The target is phosphopantetheine adenylyltransferase: MRTAVYAGSFDPPTNGHLWMIEQGLKLFDRLHVAIGSNPSKSYTFDVDTRIAMLQQSLPSCERLTISHFDNRYLVDYAEEVGAHYILRGIRSPNDYEYERVMRHINGDMAPKVTTTFLMPPRDIAELSSSMIKGLTGPEGWQDTVCRYVPAPVMEQLQAHYSK

The starting design is a 74-residue minibinder: SYGENPAEYSAEEHIEIAREFFEGRGYKIEIEAIEDPDAYPGESPYYFEVILYDKNGNEVFAFKMTAERVLDLR

Predicted complex (target, then binder):
């Protein structure tokens, strides 16, 4: 039984995140999508809204759990849910440099947890929540952003920017 | 009405975030903000060069981080 954790802020979720989740469900018997939350960090969407956006964007699946974890090490969360794998995306050479270091730090803390990397397709390789937020706001942003996020996320972005 | 934007944080604020993260995991950190002459408008004007040392003072990692990646540490 292979169980993986895919962690992120998902603030908001993007089509890059969705691709990673879909692949994780193909590679592992169970996938925990874990929304990280840090009290000292400012988020655009509260954790319940981020969970809802993911749930509404993904098919129902008994092998998929969407949850959050607050102010704790990722490897400790992975061990708590019985996951021996961390799933991460590499979108660029700068991601690889950073992710290599994090893989070694996590492995030093929890030797029984290993990291699996995937490279998204080119058309979604550069997607990030920060990129989405940076594109949102200017005239015509809806036509641009709708290509990069699922419909439930688009609805939340439109509601946020109409306030 | 945007959430966290790396361009809205100073170099020192980014450095403190990274320091807290890596020192909290038992590493000693040397970190320097480098002006990115190729930064696009709306992006942070900095990236960060990081060196991590283990508890014995040995250098174990040397790498670069974008400002966005630093904010993601929290």
């Amino acid at each position: 039984m292979r169980t993986a954790v895919y962690a992120g802020s998902f603030d908001p979720p993007t089509n890059g995140h969705l691709w990673m989740i879909e692949q994780g469900l193909k590679l592992f018997d169970r996938l925990h999508v874990a929304i990280g939350s840090n009290p000292s960090k400012s988020y655009t969407f509260d954790v319940d809204t981020r969970i809802a956006m993911l749930q509404q964007s993904l098919p129902s699946c008994e092998r998929l759990t969407i949850s959050h974890f607050d102010n704790r090490y990722l490897v400790d969360y992975a061990e708590e849910v019985g996951a021996h794998y961390i799933l991460r995306g590499i979108r660029s050479p700068n991601d690889y440099e950073y992710e290599r270091v994090m893989r070694h730090i996590n492995g030093d803390m929890a030797p029984k947890v290993t990291t699996t990397f995937l490279m998204p397709p080119r058309d979604i390789a550069e997607l990030s929540s920060s990129m989405i937020k940076g594109l949102t706001g200017p005239e015509g942003w809806q036509d641009t952003v709708c290509r990069y996020v699922p419909a439930p996320v688009m609805e939340q972005l439109q509601a946020h920017y109409s306030k | 009405s945007y959430g966290e934007n790396p361009a809205e944080y100073s170099a020192e604020e980014h450095i403190e975030i990274a320091r807290e993260f890596f020192e909290g995991r038992g590493y000693k950190i040397e970190i320097e903000a480098i002006e990115d002459p190729d930064a696009y408008p709306g992006e942070s004007p900095y990236y960060f060069e990081v060196i991590l040392y283990d508890k014995n003072g040995n250098e174990v990692f040397a790498f670069k981080m974008t400002a966005e990646r630093v904010l993601d540490l929290r």

The site has a largely nonpolar face, where target Y98, V101, M102 and I105 project from a helix and Y73 contributes from a loop. Beside it lies a polar region that includes the target's S40–S42 loop and its charged residues R88, R91 and D95. The binder meets the site with both helices, its third strand and several loops, including those at its termini. All structures and outcomes described here are computed predictions, and none rests on a binding measurement.

## Mutant 1: R74K

The binder's C-terminal R74 hydrogen-bonds to the backbone of target S40 and rests against K41. With lysine in its place, predicted affinity decreases, and the starting sequence remains the working design. K74 makes only a backbone hydrogen bond to target N38, and the binder's N-terminus loses contacts with target T44, H160 and Y161. Arginine's broader guanidinium group may suit the target loop better.

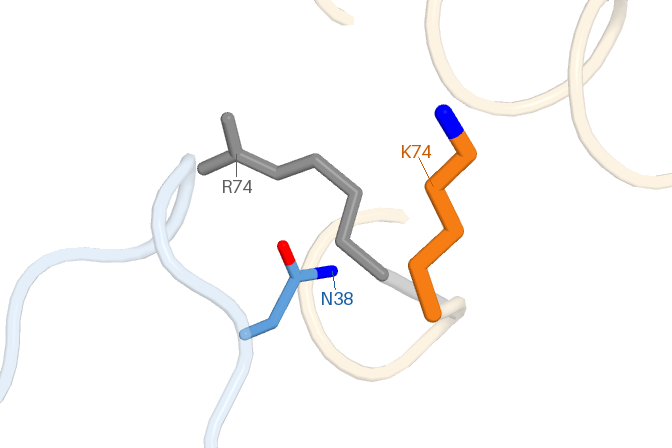
R74K beside target N38, with the old binder laid onto the new pose, the old side chain in gray, the new one in orange and the target in blue. Dashes in these pictures mark polar contacts in a single prediction; the text goes by what most predictions agree on, which may be fewer bonds.

## Mutant 2: Y2L, E4D, R25K, E68K

In the binder's N-terminal loop, Y2 contacts target K133, T136 and Y161, and E4 contacts target K41 and S42. From the helices, R25 meets target Y73 and E68 hydrogen-bonds to target S130. Together, the changes are predicted to be very harmful and are dropped. The mutant has no reliable placement on the target, so the loss cannot be traced to a particular contact.

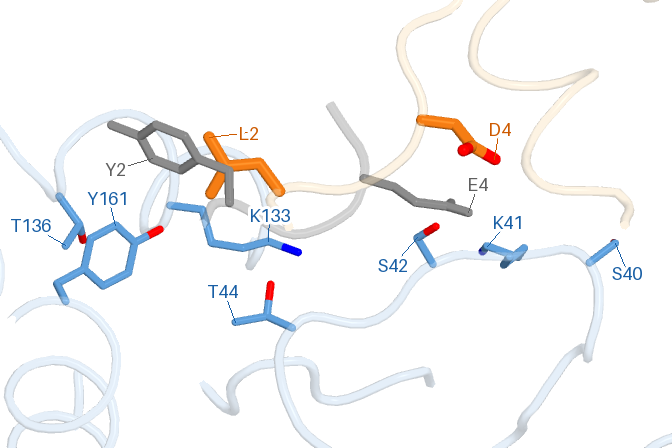
Y2L and E4D with target S40, K41, S42, K133, T136 and Y161.

## Mutant 3: R69Q

R69, in binder helix 2, forms a salt bridge with target D95 and lies against Y98, close to target R88 and R91. Predicted affinity increases with glutamine, and R69Q enters the working design. Q69 keeps the Y98 contact while the pose shifts, bringing binder Y9 to target K41 and S42, and binder F22 to target M102. Relief of charge repulsion probably outweighs the lost salt bridge. The N-terminal contacts lost with R74K disappear here too, so they seem dispensable.

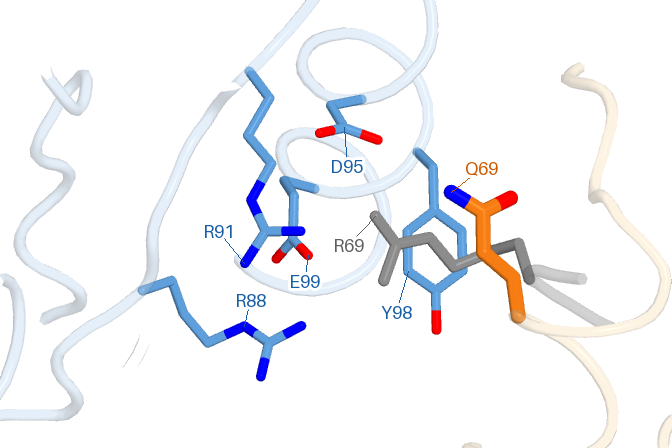
R69Q with target R88, R91, D95, Y98 and E99.

## Mutant 4: R25F

R25, in binder helix 1, now lies against target Y73 and M109. Phenylalanine is predicted to be helpful and is carried forward. F25 retains both neighbours, reaches target I105 and makes a backbone hydrogen bond to target Y73, as does binder F21. An uncharged, hydrophobic side chain likely matches this nonpolar patch better than arginine.

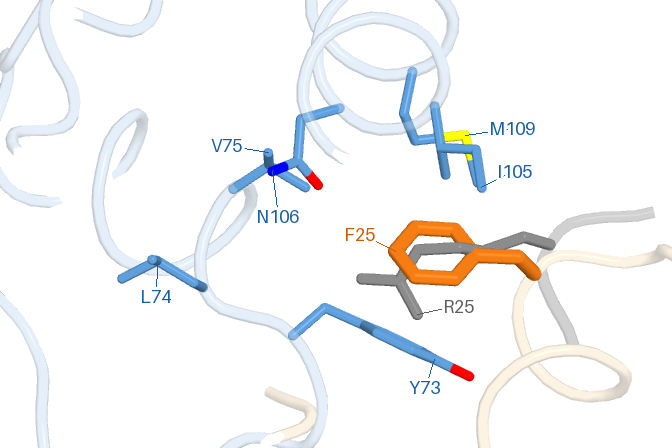
R25F among target Y73, L74, V75, I105, N106 and M109.

## Mutant 5: M65P

M65 sits in the loop before binder helix 2 and contacts target Y98. Proline leaves predicted affinity about the same, so the working design keeps methionine. P65 only grazes Y98. Binder E68 and Q69 gain hydrogen bonds to target S130 and Y98, while binder F25 loses its bond to target Y73, and these differences may cancel.

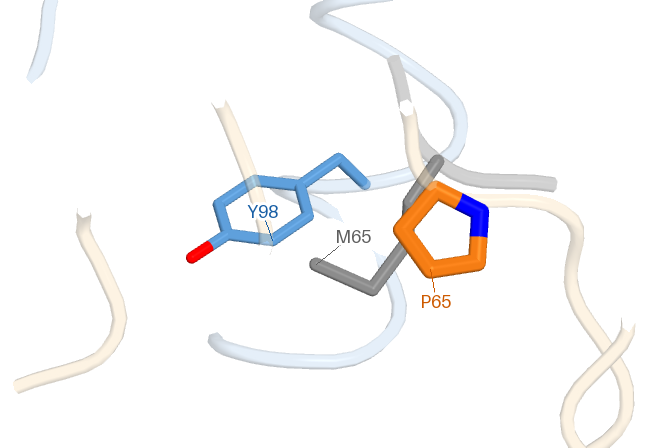
M65P beside target Y98.

## Mutant 6: E8D

Binder E8 is a loop residue with no persistent target contact. Shortening it to aspartate is predicted to be harmless but brings no gain, and the change is not kept. D8 also stays clear of the target, which probably explains the result, although binder Y9 and L71 pick up contacts with target K41.

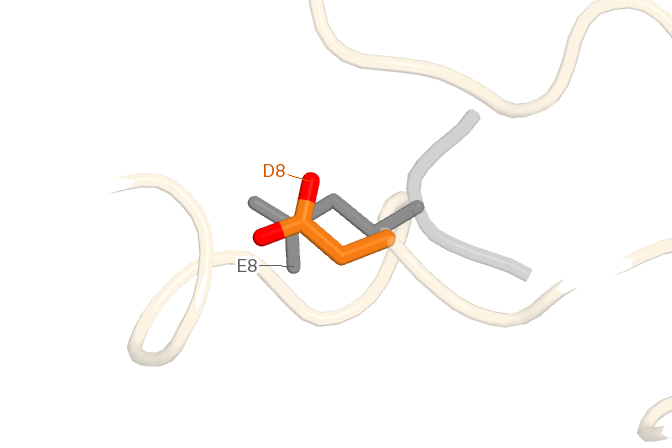
E8D, with no target residue near enough to show.

## Mutant 7: F21M

F21, in binder helix 1, presses against target Y73 and M102 and makes a backbone hydrogen bond to Y73. Predicted affinity decreases with methionine, so F21 stays. M21 holds no lasting contact, and binder R74 loses its backbone bond to target L74, though binder F25 reaches target M102. The rigid ring appears to fill this space in a way that a flexible chain does not.

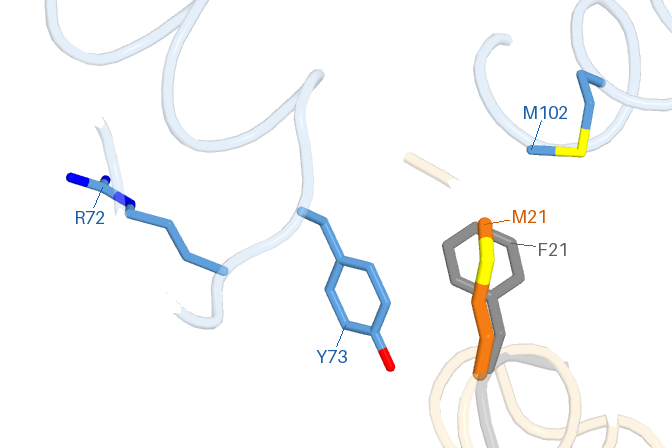
F21M with target R72, Y73 and M102.

## Mutant 8: E20Q

E20, also in binder helix 1, only brushes target S40 and Y73. Removing its charge has no clear effect on predicted affinity, and the working design is unchanged. Q20 makes the same faint contacts, suggesting that this charge matters little at the edge of the interface.

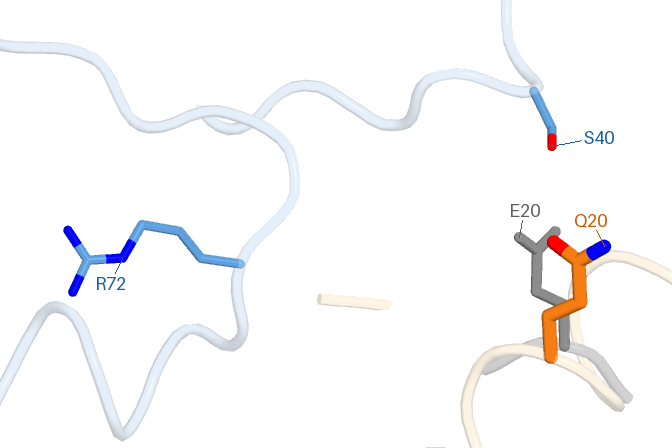
E20Q near target S40 and R72.

## Mutant 9: S1N

The binder's first residue has no stable target contact in the working design. Asparagine is predicted to be harmless but is not adopted. N1 is equally detached, which likely accounts for the result. New contacts from binder E4 to target S42 and from binder L71 to target K41 bring no evident benefit.

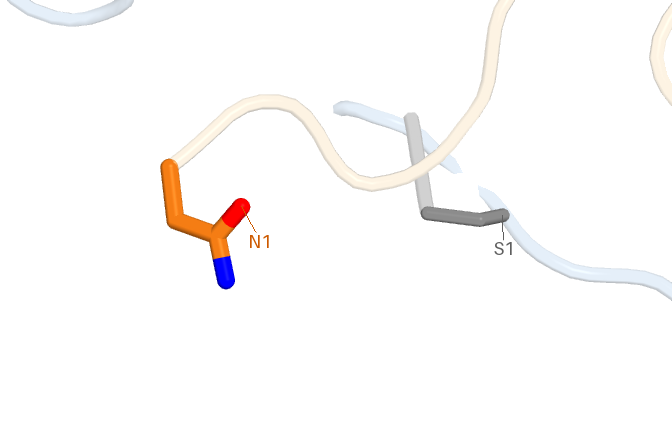
S1N, with the old binder laid onto the new pose and no target residue in range.

## Mutant 10: Y27W

Y27, in the loop after binder helix 1, leans on target I105. The larger tryptophan is predicted to be harmful and is rejected. W27 still meets I105, while binder Q69 loses a hydrogen bond that it makes to target D95 in the working design. The local contacts do not explain the decrease.

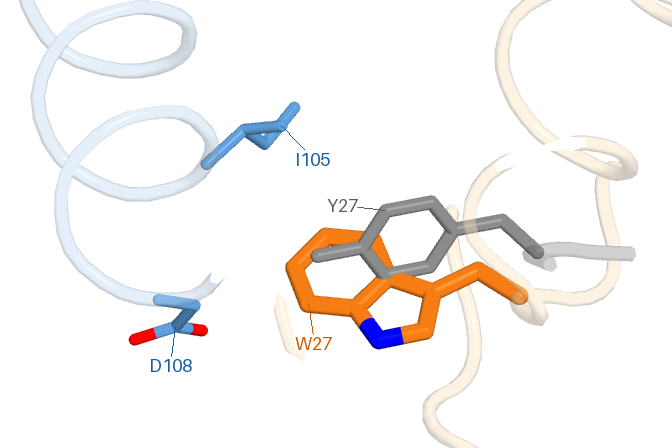
Y27W with target I105 and D108.

## Mutant 11: F21H, G24S, F25R, D72E

Binder F21 and F25 together cover target Y73, M102, I105 and M109. G24, between them, grazes target Y73, and D72 in helix 2 grazes target K41. Predicted affinity decreases sharply, and none of the changes is kept. S24 hydrogen-bonds to target Y73, but H21 scarcely reaches target M102, R25 lacks the I105 contact and E72 only skims target S9. Polar replacements for both phenylalanines are the likely cause, in line with the single changes at 21 and 25, though this mutant cannot separate the effects.

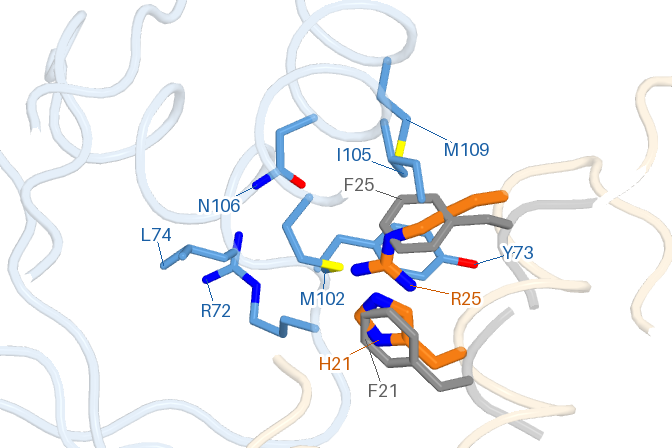
F25R and F21H with target Y73, M102, I105 and M109.

## Mutant 12: F25M

Binder F25 contacts target Y73, I105 and M109. With methionine, predicted affinity is essentially unchanged, and the working design retains phenylalanine. M25 reproduces these contacts and the backbone hydrogen bond to Y73, so the position seems to need hydrophobic bulk more than a ring. The bond from binder Q69 to target D95 is lost here without evident cost.

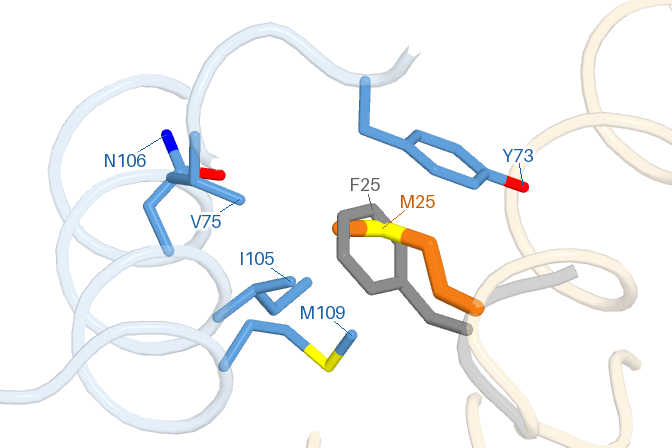
F25M among target Y73, V75, I105, N106 and M109.

## Mutant 13: Y9R

Binder loop residue Y9 lightly touches target S40, K41 and S42. Arginine is predicted to be neither helpful nor harmful and is left out. R9 finds no consistent partner, while binder I17 and L71 settle against target S40 and K41. The tyrosine's weak contacts probably contribute little in this pose.

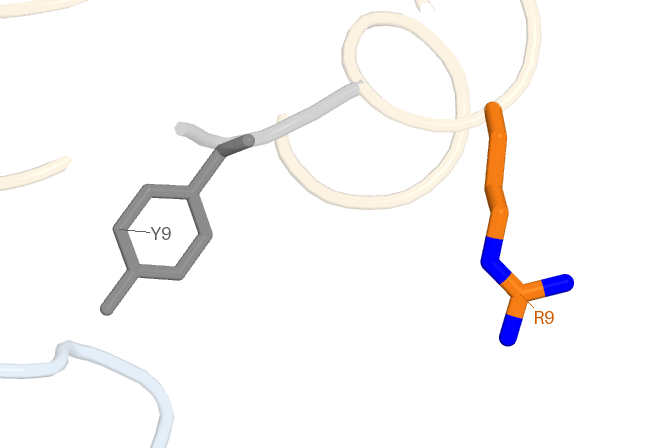
Y9R, with the old binder laid onto the new pose and no target residue close enough to draw.

## Mutant 14: E4N, F22V, F61Y, K64R

Binder F22 in helix 1 contacts target M102 and I105, and F61 in strand 3 contacts target V101, H104 and I105. In the binder's loops, E4 skims the region around target S42, and K64 skims target E97 and Y98. Predicted affinity holds about level, and the set is not adopted. V22 withdraws from the target and N4 remains peripheral, but binder Y61 and Y27 hydrogen-bond to target D108, and the R64 backbone bonds to target E97. These gains may offset the lost packing at 22.

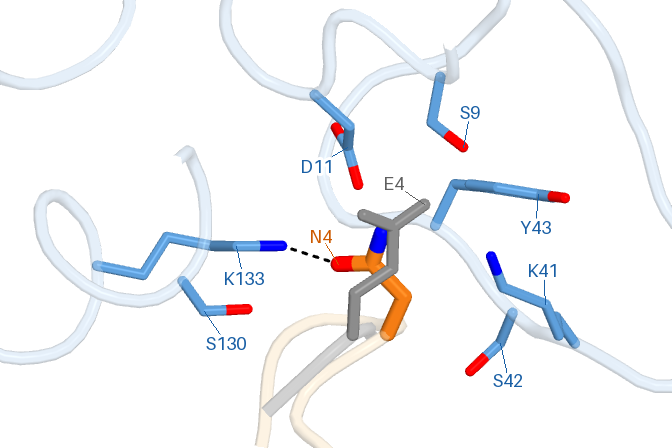
E4N with target S9, D11, K41, S42, Y43, S130 and K133.

## Mutant 15: Y2F

In the working design, binder Y2 makes only glancing contact with target T44 and K133. Removing its hydroxyl is predicted to be harmless, without any gain, so tyrosine stays. F2 nestles against target K133, T136 and Y161, suggesting that closer packing by this terminal loop adds little.

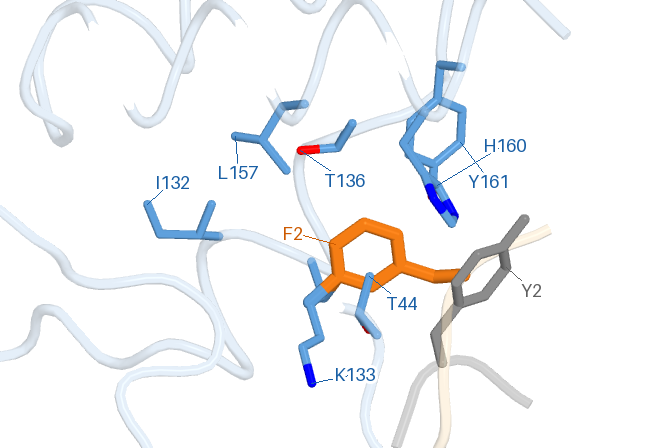
Y2F with target T44, K133, T136, H160 and Y161.

## Mutant 16: Y2S, A7K, E49K, M65P

Binder Y2 grazes target T44 and K133, and M65 rests on target Y98. Neither A7 in the N-terminal loop nor E49 in strand 2 has a regular target partner. Predicted affinity increases, and all four changes join the working design. P65 lies against target Y98, whereas S2, K7 and K49 make no sustained contact. Binder Q69 gains hydrogen bonds to target N94 and Y98, and binder Y9 packs against target K41. Proline may steady the approach to helix 2, but it was neutral alone, so no single change can take the credit.

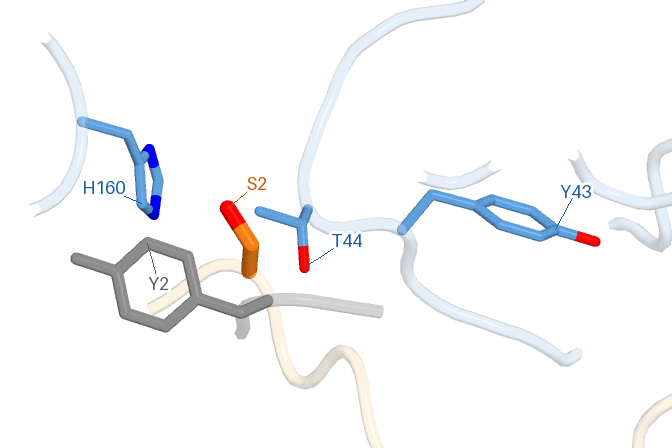
Y2S with target Y43, T44 and H160, the old binder laid onto the new pose.

## Mutant 17: E4I, E20M, L52F, E68L

Binder E4 contacts target Y43. The other positions touch only lightly: E20 at target S40 and Y73, L52 of strand 2 at target I105, and E68 at target S128 and S130. The combination causes a large decrease in predicted affinity and is discarded. No dependable pose emerges, so contacts cannot explain it. One possibility is that removing three glutamates makes the binder less compatible with a site bearing several basic residues.

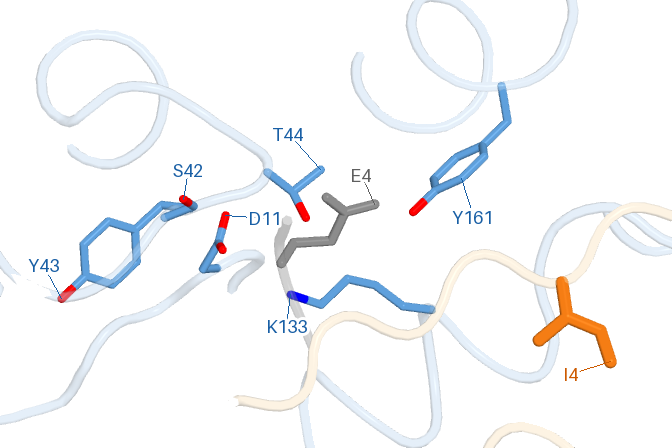
E4I with target D11, S42, Y43, T44, K133 and Y161, the mutant laid onto the earlier design's pose.

## Mutant 18: F63W

F63, in binder strand 3, sits against target Y98 and V101. Tryptophan is predicted to be very harmful, and phenylalanine is retained. W63 keeps V101 but loses Y98, and contacts from binder E4, F25 and Q69 to target Y43, V75 and D95, respectively, also disappear. A new salt bridge from binder D72 to target K41 does not compensate. The indole is probably too bulky to seat against this part of the target helix.

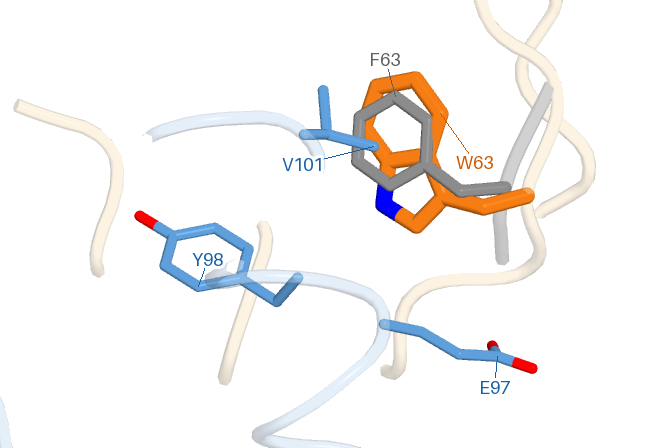
F63W with target E97, Y98 and V101.

## Mutant 19: Y9K, F21K, G24A, F61Y

Binder Y9 engages target K41 and S42, F21 covers target Y73 and M102, G24 brushes target Y73, and F61 contacts target V101, H104 and I105. Predicted affinity decreases steeply, leaving the working design as it is. In a shifted pose, K21 abandons its patch and barely reaches target N38, while K9 moves to target S40 and A24 stays marginal. Y61 trades target I105 for a hydrogen bond to D108, and binder F22 and F25 lose some packing. F21K is the likeliest cause, since even methionine was unfavorable there, but it is not tested alone.

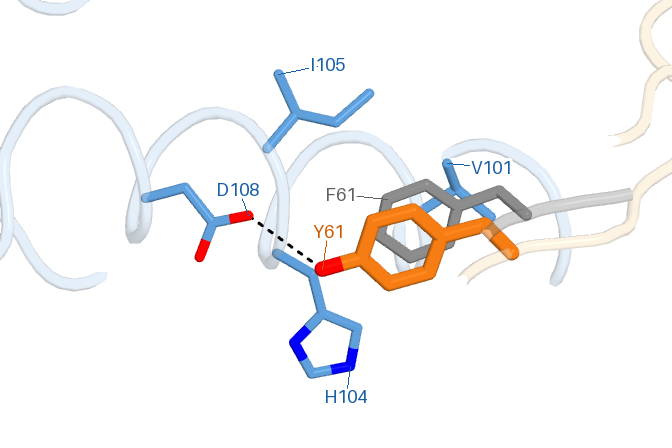
F61Y with target V101, H104, I105 and D108.

## The best design

Mutant 16 is the best design overall, carrying Y2S, A7K, R25F, E49K, M65P and R69Q. Its predicted affinity is far higher than that of the starting design, and its interface is modelled with confidence.

Its sequence is: SSGENPKEYSAEEHIEIAREFFEGFGYKIEIEAIEDPDAYPGESPYYFKVILYDKNGNEVFAFKPTAEQVLDLR

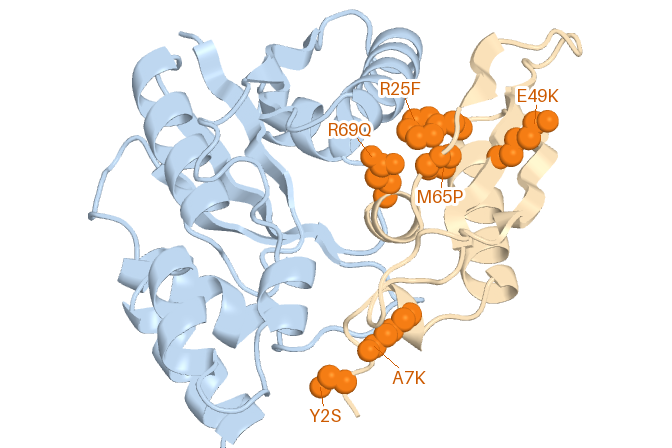
The whole final complex, with the target in pale blue, the binder in pale orange and side chains that differ from the start as orange spheres.

## What this target wants from a binder

The predictions favor a closely fitted hydrophobic surface over target Y73, Y98, V101, M102, I105 and M109. Binder F21, F22, F25, Y27, F61 and F63 supply most of it, with P65 and L73 adding contact at target Y98. Position 21 prefers phenylalanine to methionine, whereas position 25 accepts either and does less well with arginine. Positions 27 and 63 favor tyrosine and phenylalanine, respectively, over tryptophan. Valine at 22 and tyrosine at 61 are tolerated within one combination, but their separate effects are unknown.

At the polar side of the site, the predictions favor neutral glutamine at binder position 69, where it can hydrogen-bond to target N94 and D95 without bringing positive charge near R88 and R91. This preference is local: at binder position 74, arginine is favored over lysine, and it remains in the best design despite lying near target K41 and R88. Binder positions 1, 2, 8, 9 and 20 are indifferent to the single changes tried.

The predictions argue against polar or charged side chains at binder positions 21 and 25, larger rings at 27 and especially 63, and arginine at 69. They also suggest caution with binder E4 and E68, because both mutants that replace the pair lack a reliable pose, although each carries other changes too.